Interviewer: The target is the THUMP domain of ribosomal RNA large subunit methyltransferase K/L from Hydrogenovibrio crunogenus: VGYRSCLWSRLANRIYLVLLETELPNQEALSSVVQSIDWSKHIDKEGTFAVSFSGQGLGITHSHYGALKIKDGIVDYFREHYQVRPSIDTEVPDIRVHGHLNRNQLTLSLDL

The starting antibody Fv, numbered sequentially along each chain, is: VH: QVQLQESGPGLVKPSQTLSLTCSFSGFSLSDSRYGAGWIRQPSGKGLEWLAYILVNDITYYNPSLKSRLTISKDTSKNQVSLKITSVTAADTAVYFCARVKSLALDYWGQGTLVTVSS VL: DIQMTQSTSSLSASVGDRVTITCRASQRVGNALAWYQQKPGKAVKLLIYYASILQSGVPSRFSGSGSGTDYTLTISSLQQEDFATYFCQQSFLSPTTFGQGTKLEIK

The predicted pose of the binder on its target:
Amino acid sequence: VGYRSCLWSRLANRIYLVLLETELPNQEALSSVVQSIDWSKHIDKEGTFAVSFSGQGLGITHSHYGALKIKDGIVDYFREHYQVRPSIDTEVPDIRVHGHLNRNQLTLSLDL
Amino acid sequence: QVQLQESGPGLVKPSQTLSLTCSFSGFSLSDSRYGAGWIRQPSGKGLEWLAYILVNDITYYNPSLKSRLTISKDTSKNQVSLKITSVTAADTAVYFCARVKSLALDYWGQGTLVTVSS
Amino acid sequence: DIQMTQSTSSLSASVGDRVTITCRASQRVGNALAWYQQKPGKAVKLLIYYASILQSGVPSRFSGSGSGTDYTLTISSLQQEDFATYFCQQSFLSPTTFGQGTKLEIK
Repeated sequence: VGYRSCLWSRLANRIYLVLLETELPNQEALSSVVQSIDWSKHIDKEGTFAVSFSGQGLGITHSHYGALKIKDGIVDYFREHYQVRPSIDTEVPDIRVHGHLNRNQLTLSLDL
Repeated sequence: QVQLQESGPGLVKPSQTLSLTCSFSGFSLSDSRYGAGWIRQPSGKGLEWLAYILVNDITYYNPSLKSRLTISKDTSKNQVSLKITSVTAADTAVYFCARVKSLALDYWGQGTLVTVSS
Repeated sequence: DIQMTQSTSSLSASVGDRVTITCRASQRVGNALAWYQQKPGKAVKLLIYYASILQSGVPSRFSGSGSGTDYTLTISSLQQEDFATYFCQQSFLSPTTFGQGTKLEIK
């Protein structure tokens, strides 16, 4: 049943499963928001993932920096809960995570 | 203007399924920024989180009760419901629904008392 | 699971007093911390989120501070309507958890 809600998102050019949409009070809250998601439901702790980022806001103007902050938050989640971490694979990851920031509005998604 | 109203059975017998409904007004559950949740408070005790339902029906359950809980959302009715199976006296509590926004519960219902008694 | 401890279960104060209520997490919570006010028979009210952001409509006498594991709610000048039970909540790691509550009573 895992992603039955994603039928809505299959009408777009890409298939995204939105995991969270929220307002950030500041740039520093990004890490906390990322860590609040139960990533173990989406990424195998021994699997691979990659992060992409689009948009800007709250002093984040470069996609590489935004992607890095999200990646670090995911890694921190796994280290805290499992004392291991999934590996990065930018070419053929098991799971692709996408962050989008519009002003203070953050959307975190799985890119399916 | 945002209002949440719990509706429940009041009294439930042990081993039965407890069903709760929360009706929302002043906003739409189809808005992806908002989720909904259930919290309970047994008499004289603290608050215990039960479940969240977020965008795309992503659910989180308190692991201490996980196998007994089911949360669901009906956006056309602007309602969220919770079922708790196999209830015992330990499930007697005031049950609150709340809206989830920005990692907090920004609006709560008034609560509804559910008593589990033979 | 992250345990949230409010070491003071009951606190007595007078109108006009400055009141501080503390909340300690068993591990860091990344400022994903909220404060709530509960009065008997009333809907619980959000006061503070992200540790320090005042919820819209909440009087400015309420403020939140802290980081890491130690957080405080401050009421700068206590009003009659502020006598209630106050709870903290962490939303950093699932399951989200609440402190036991601090009841603020009339001295």

Where do they meet?

Designer: The heavy chain lies along a target strand, Leu17 to Glu23, and reaches Asp38 and Lys41. The light chain covers target Pro25, the helix carrying Ala29, Ser32 and Gln35, and nearby Glu80 and His81. All structures and binding outcomes here are predicted, not measured. Each round alters the template, meaning the best design so far.

Interviewer: Heavy-chain Asp57→Ser replaces a residue with no lasting target contact. Does binding go up, go down or stay flat?

Designer: Far down, in the prediction, with no reliable bound arrangement. The contacts don't explain why.

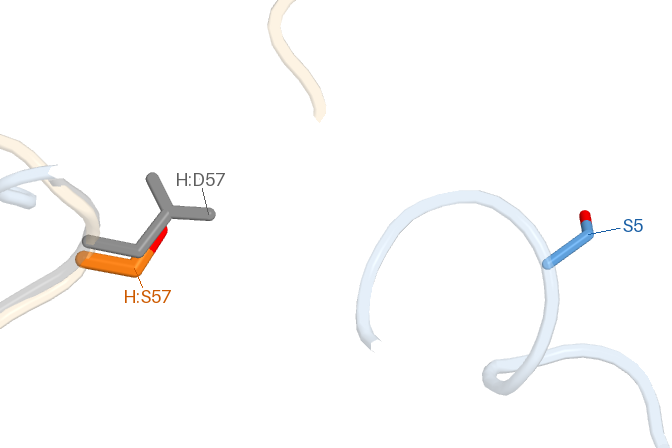
Heavy-chain Asp57→Ser near target Ser5, with the old side chain gray, the new one orange and target residues blue. Dashes in these pictures mark polar contacts in a single prediction; the description keeps to bonds found in a majority of the models.

Interviewer: Heavy-chain Ser32 hydrogen-bonds to target Glu21. Does Ser32→Tyr make a weaker binder?

Designer: Yes, it is predicted to be much weaker, and its placement is uncertain. Tyrosine probably cannot put its hydroxyl where serine does.

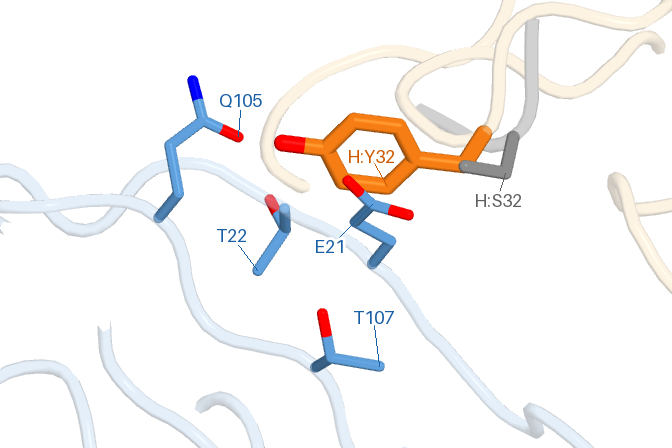
Heavy-chain Ser32→Tyr, overlaid on the template's pose, near target Glu21, Thr22 and Gln105.

Interviewer: Light-chain Tyr50 rests against target Pro25 and Ala29. How does Tyr50→Leu affect the bound state?

Designer: The modelled bound state is greatly destabilised, leaving no trustworthy pose. A flat aromatic ring may cover proline better than branched leucine can.

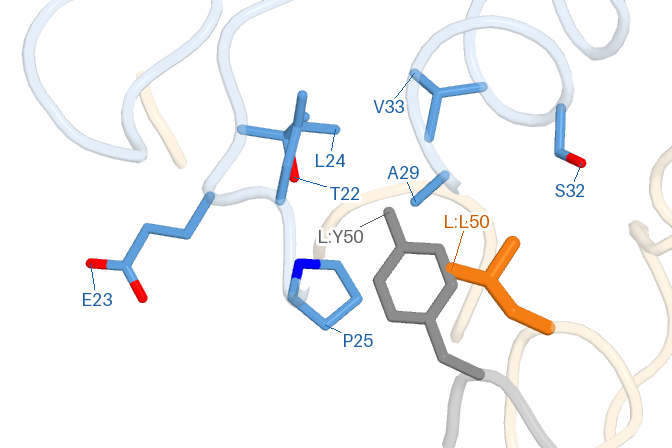
Light-chain Tyr50→Leu among target Thr22, Pro25, Ala29 and Val33.

Interviewer: Heavy-chain Asn56 touches target Leu17 and hydrogen-bonds to the Val18 backbone. What is the effect of Asn56→Ala?

Designer: Strongly negative for predicted binding, with no convincing complex. Alanine's methyl group cannot hydrogen-bond to the strand, which may be the cost.

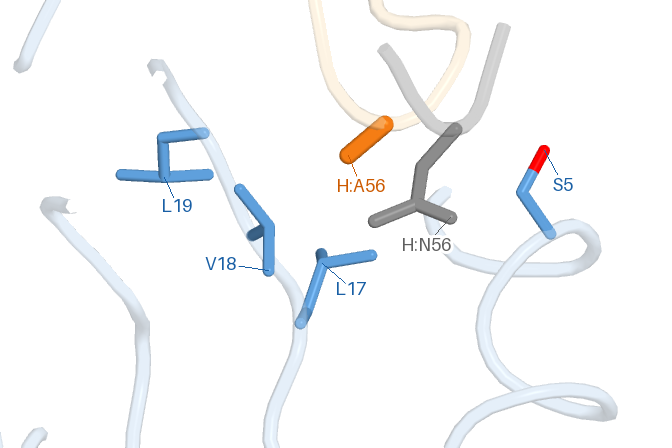
Heavy-chain Asn56→Ala, overlaid on the template's pose, beside target Leu17, Val18 and Leu19.

Interviewer: Light-chain Arg28 has no consistent partner on the target. Would Arg28→His help or hurt?

Designer: It is predicted to hurt badly. The pose becomes unreliable, and no direct contact accounts for that.

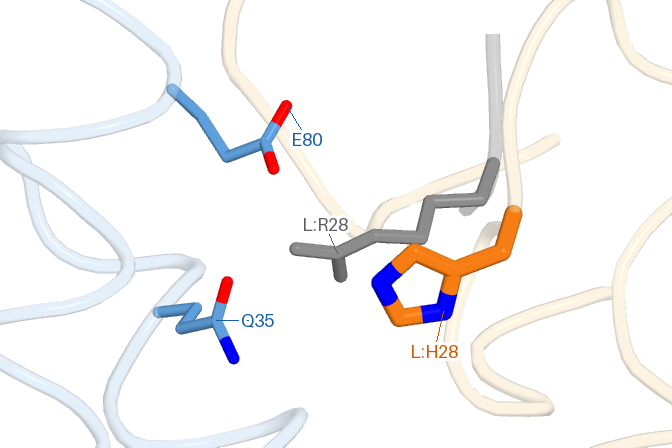
Light-chain Arg28→His near target Gln35 and Glu80.

Interviewer: Heavy-chain Arg33 lies against target Glu21 and forms a salt bridge with Glu23. Briefly, Arg33→His and binding?

Designer: It severely impairs predicted binding, and the interface is unresolved. Histidine, shorter and mostly neutral, probably suits this acidic stretch poorly.

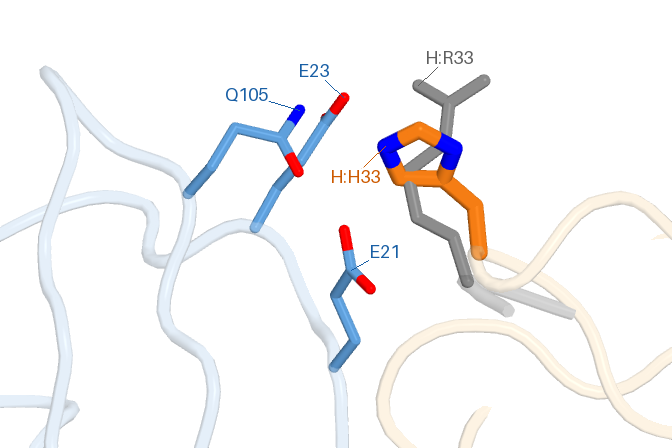
Heavy-chain Arg33→His, overlaid on the template's pose, near target Glu21, Glu23 and Gln105.

Interviewer: Heavy-chain Asn56→Ser keeps a polar group at the position bonding to target Val18. Up, down or flat?

Designer: Expected binding is sharply down, without a dependable pose. Taken with alanine, this suggests that the amide's reach and geometry matter beyond polarity alone.

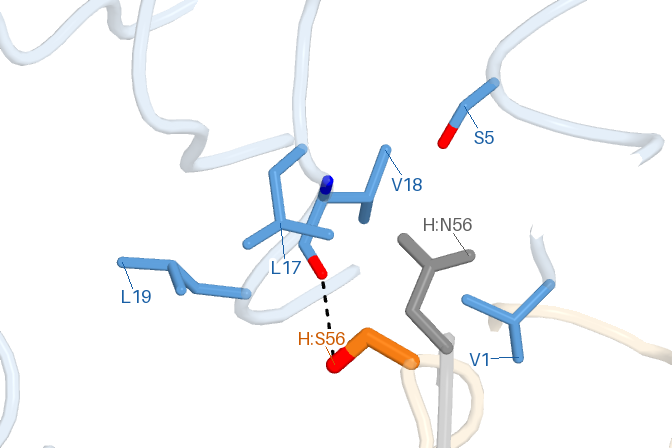
Heavy-chain Asn56→Ser near target Leu17, Val18 and Leu19.

Interviewer: The backbone of light-chain Gly30 hydrogen-bonds to target Ser32. Does Gly30→Tyr weaken binding?

Designer: Yes, greatly, by the prediction, and the antibody cannot be placed with confidence. The ring may crowd the helix or disturb a loop shape that glycine permits.

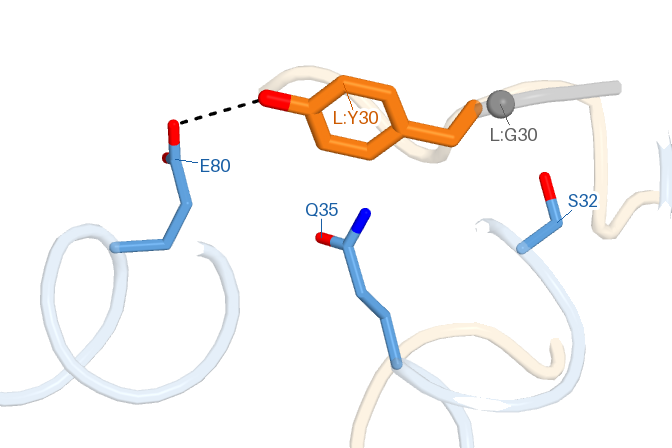
Light-chain Gly30→Tyr near target Ser32, Gln35 and Glu80.

Interviewer: Heavy-chain Arg33→Thr puts a small polar residue opposite target Glu21 and Glu23. What happens to the bound state?

Designer: It is heavily destabilised in the model, with no credible arrangement. Like histidine, threonine lacks arginine's length and dependable charge, and either could matter.

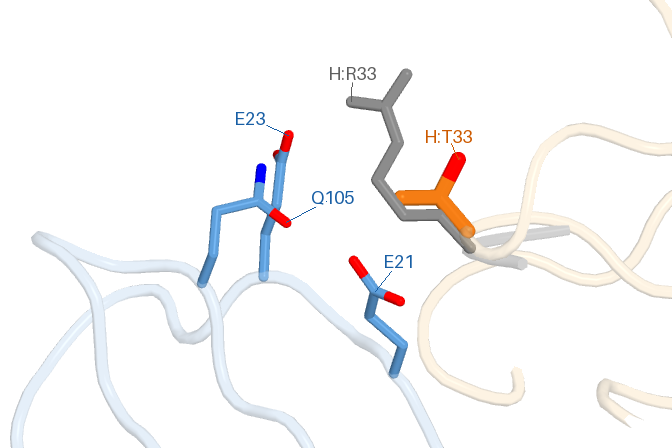
Heavy-chain Arg33→Thr, overlaid on the template's pose, near target Glu21, Glu23 and Gln105.

Interviewer: Heavy-chain Ser32→Gly removes the side chain that bonds to target Glu21. Its effect?

Designer: Very negative, as computed, and the pose is in doubt. Both larger and smaller replacements lose, so serine's short hydroxyl group seems well matched here. The starting design remains the template.

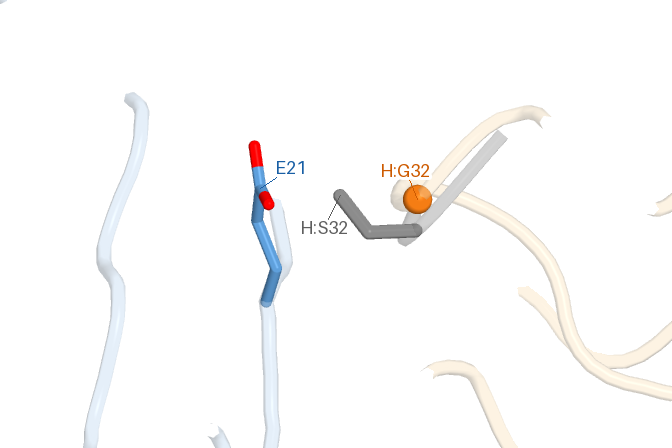
Heavy-chain Ser32→Gly, overlaid on the template's pose, beside target Glu21.

Interviewer: Heavy-chain Ser102, in CDR-H3, only grazes target Thr22 and Glu23. Would Ser102→Asn help or hurt?

Designer: It helps predicted binding and joins the template. Asparagine hydrogen-bonds to both residues and to the Glu23 backbone, probably because its amide spans a gap that serine bridges poorly. Light-chain Tyr50 gains a hydrogen bond to target Thr22 and cedes target Ala29 to light-chain Asn31, while light-chain Gly30 loses its bond to target Ser32.

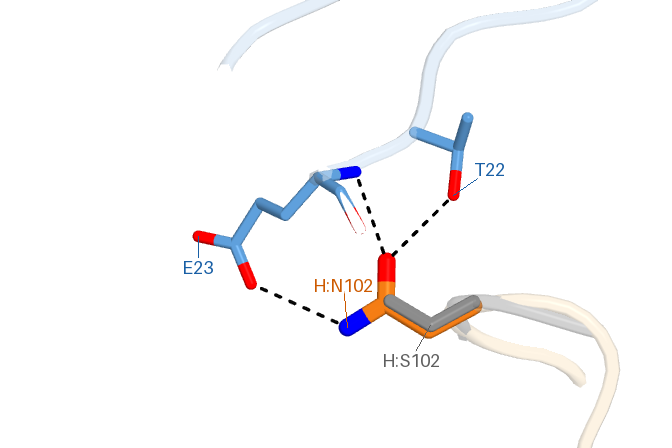
Heavy-chain Ser102→Asn beside target Thr22 and Glu23.

Interviewer: Light-chain Phe92, in CDR-L3, leans on target Ser32 and Gln35. Phe92→Val and binding?

Designer: It improves modelled binding and is carried forward. Valine keeps those contacts, and its backbone hydrogen-bonds to that of target Ser36. The smaller side chain may let the loop settle closer to the helix.

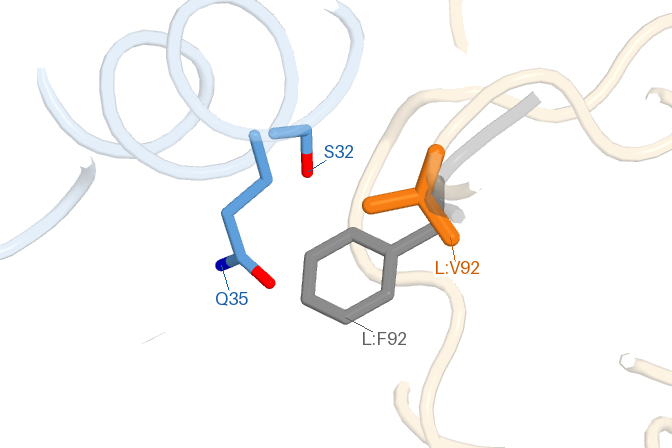
Light-chain Phe92→Val beside target Ser32 and Gln35.

Interviewer: Light-chain Asn31 now touches target Ala29, and its backbone bonds to target Ser32. With Asn31→Pro, is binding up, down or flat?

Designer: About flat in the prediction, so the template keeps asparagine. Proline meets target Pro25 and Ala29 but loses the hydrogen bond. Light-chain Tyr50 gains a bond to the target Glu23 backbone and light-chain Leu93 reaches target Gln35, while light-chain Val92 leaves target Ser32 and Gln35. The gains and losses plausibly cancel.

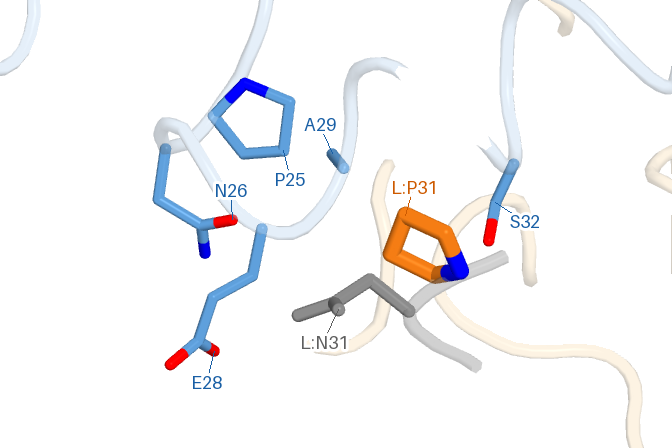
Light-chain Asn31→Pro near target Pro25, Ala29 and Ser32.

Interviewer: Light-chain Pro95 makes no persistent target contact. Does Pro95→His give a weaker binder?

Designer: A stronger one is predicted, in fact, and it becomes the template. Histidine merely brushes target His81, so the benefit may come from relaxing proline's constraint on the loop. Light-chain Val92 shifts from target Ser32 and Gln35 onto Ser36. Light-chain Leu93 leaves target His81, settles against Leu20 and makes a backbone-to-backbone hydrogen bond with Ser36.

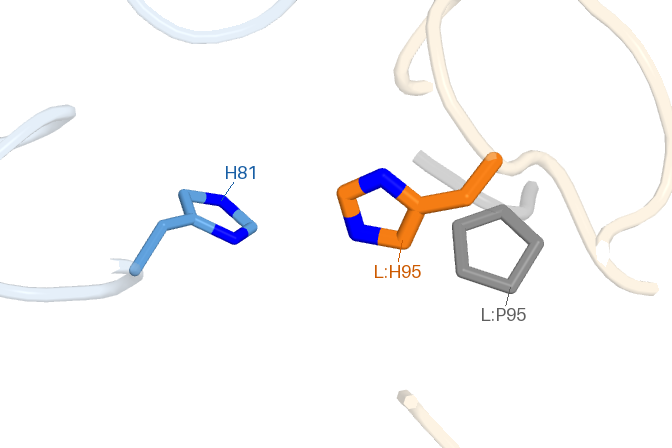
Light-chain Pro95→His near target His81.

Interviewer: Light-chain Ile53 sits against target Pro25. How does Ile53→Phe affect the bound state?

Designer: The computed bound state is destabilised, so isoleucine stays. Phenylalanine still touches Pro25, but contacts move elsewhere. Heavy-chain Tyr60 loses its bond to the target Asp38 backbone, and heavy-chain Leu103 trades target Val33 and Ser36 for Leu20. The larger ring may nudge the whole antibody, and new light-chain contacts with target Glu80 and Ile37 apparently don't compensate.

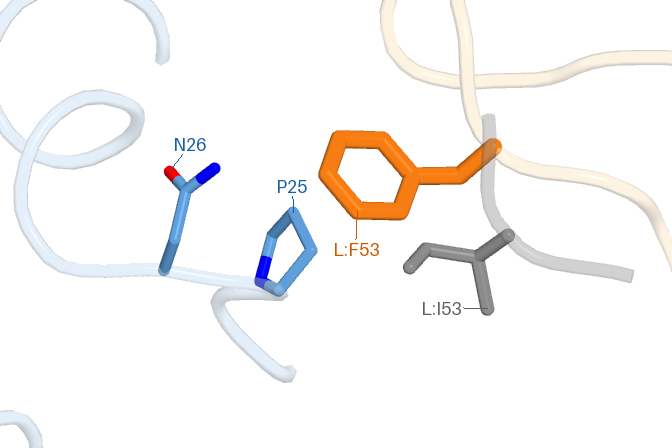
Light-chain Ile53→Phe beside target Pro25 and Asn26.

Interviewer: Heavy-chain Asn102 hydrogen-bonds to target Thr22 and Glu23. What is the effect of reverting it, Asn102→Ser, in this template?

Designer: Negative for predicted binding, so asparagine stays. Serine keeps only the bond to the Glu23 backbone. Light-chain Tyr50 loses its bond to target Thr22 and takes Ala29 back from light-chain Asn31. Heavy-chain Ser32 adds packing against target Glu21, and heavy-chain Arg33 regains its salt bridge, but the network around the amide appears to be worth more.

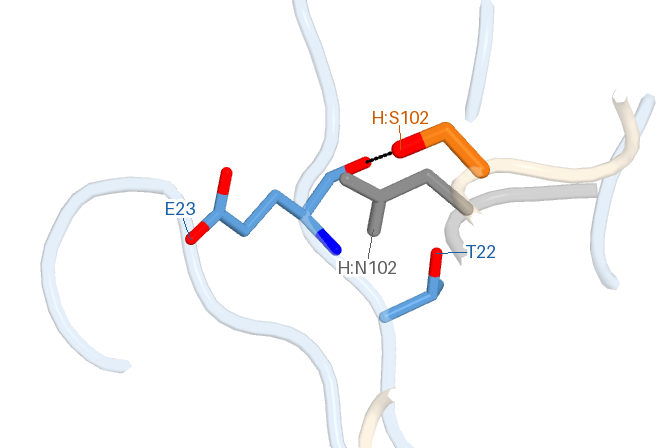
Heavy-chain Asn102→Ser beside target Thr22 and Glu23.

Interviewer: Which design ranks best overall?

Designer: The one combining heavy-chain Ser102→Asn with light-chain Phe92→Val and Pro95→His. Its predicted binding is far better than the start's, and its interface is modelled with confidence. Its sequence is: VH: QVQLQESGPGLVKPSQTLSLTCSFSGFSLSDSRYGAGWIRQPSGKGLEWLAYILVNDITYYNPSLKSRLTISKDTSKNQVSLKITSVTAADTAVYFCARVKNLALDYWGQGTLVTVSS VL: DIQMTQSTSSLSASVGDRVTITCRASQRVGNALAWYQQKPGKAVKLLIYYASILQSGVPSRFSGSGSGTDYTLTISSLQQEDFATYFCQQSVLSHTTFGQGTKLEIK

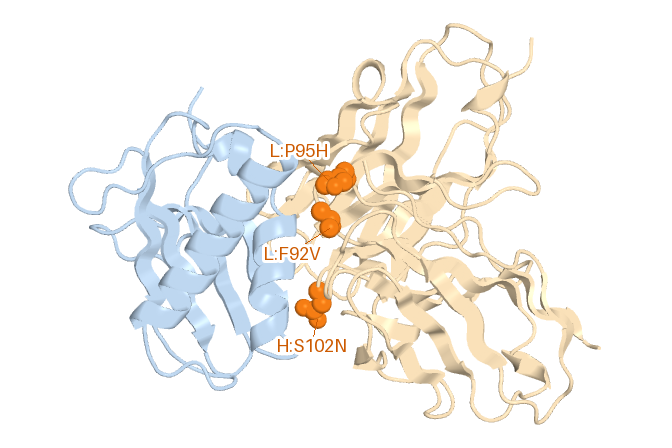
The final complex, with the target pale blue, the binder pale orange and side chains that differ from the start as orange spheres.

Interviewer: What does this target want from a binder?

Designer: Along the target strand, the predictions favor polar side chains of suitable reach: heavy-chain Asn56 at the Val18 backbone, heavy-chain Ser32 at Glu21, and heavy-chain Asn102 at Thr22 and Glu23. They also favor long, positive heavy-chain Arg33 against target Glu21, although the final model lacks its salt bridge. Heavy-chain Val55, Ile58, Tyr60 and Leu103 supply packing, but no substitution tests them.

Over target Pro25, they favor aromatic light-chain Tyr50 and aliphatic light-chain Ile53. At the helix, they prefer compact light-chain Val92 and histidine over proline at light-chain 95, with the backbone between them bonding to target Ser36.

They disfavor shortening the polar side chains along the strand and adding rings at heavy-chain 32 or light-chain 30 and 53. They also favor keeping heavy-chain Asp57 and light-chain Arg28: a residue without a stable target contact is not necessarily free to change.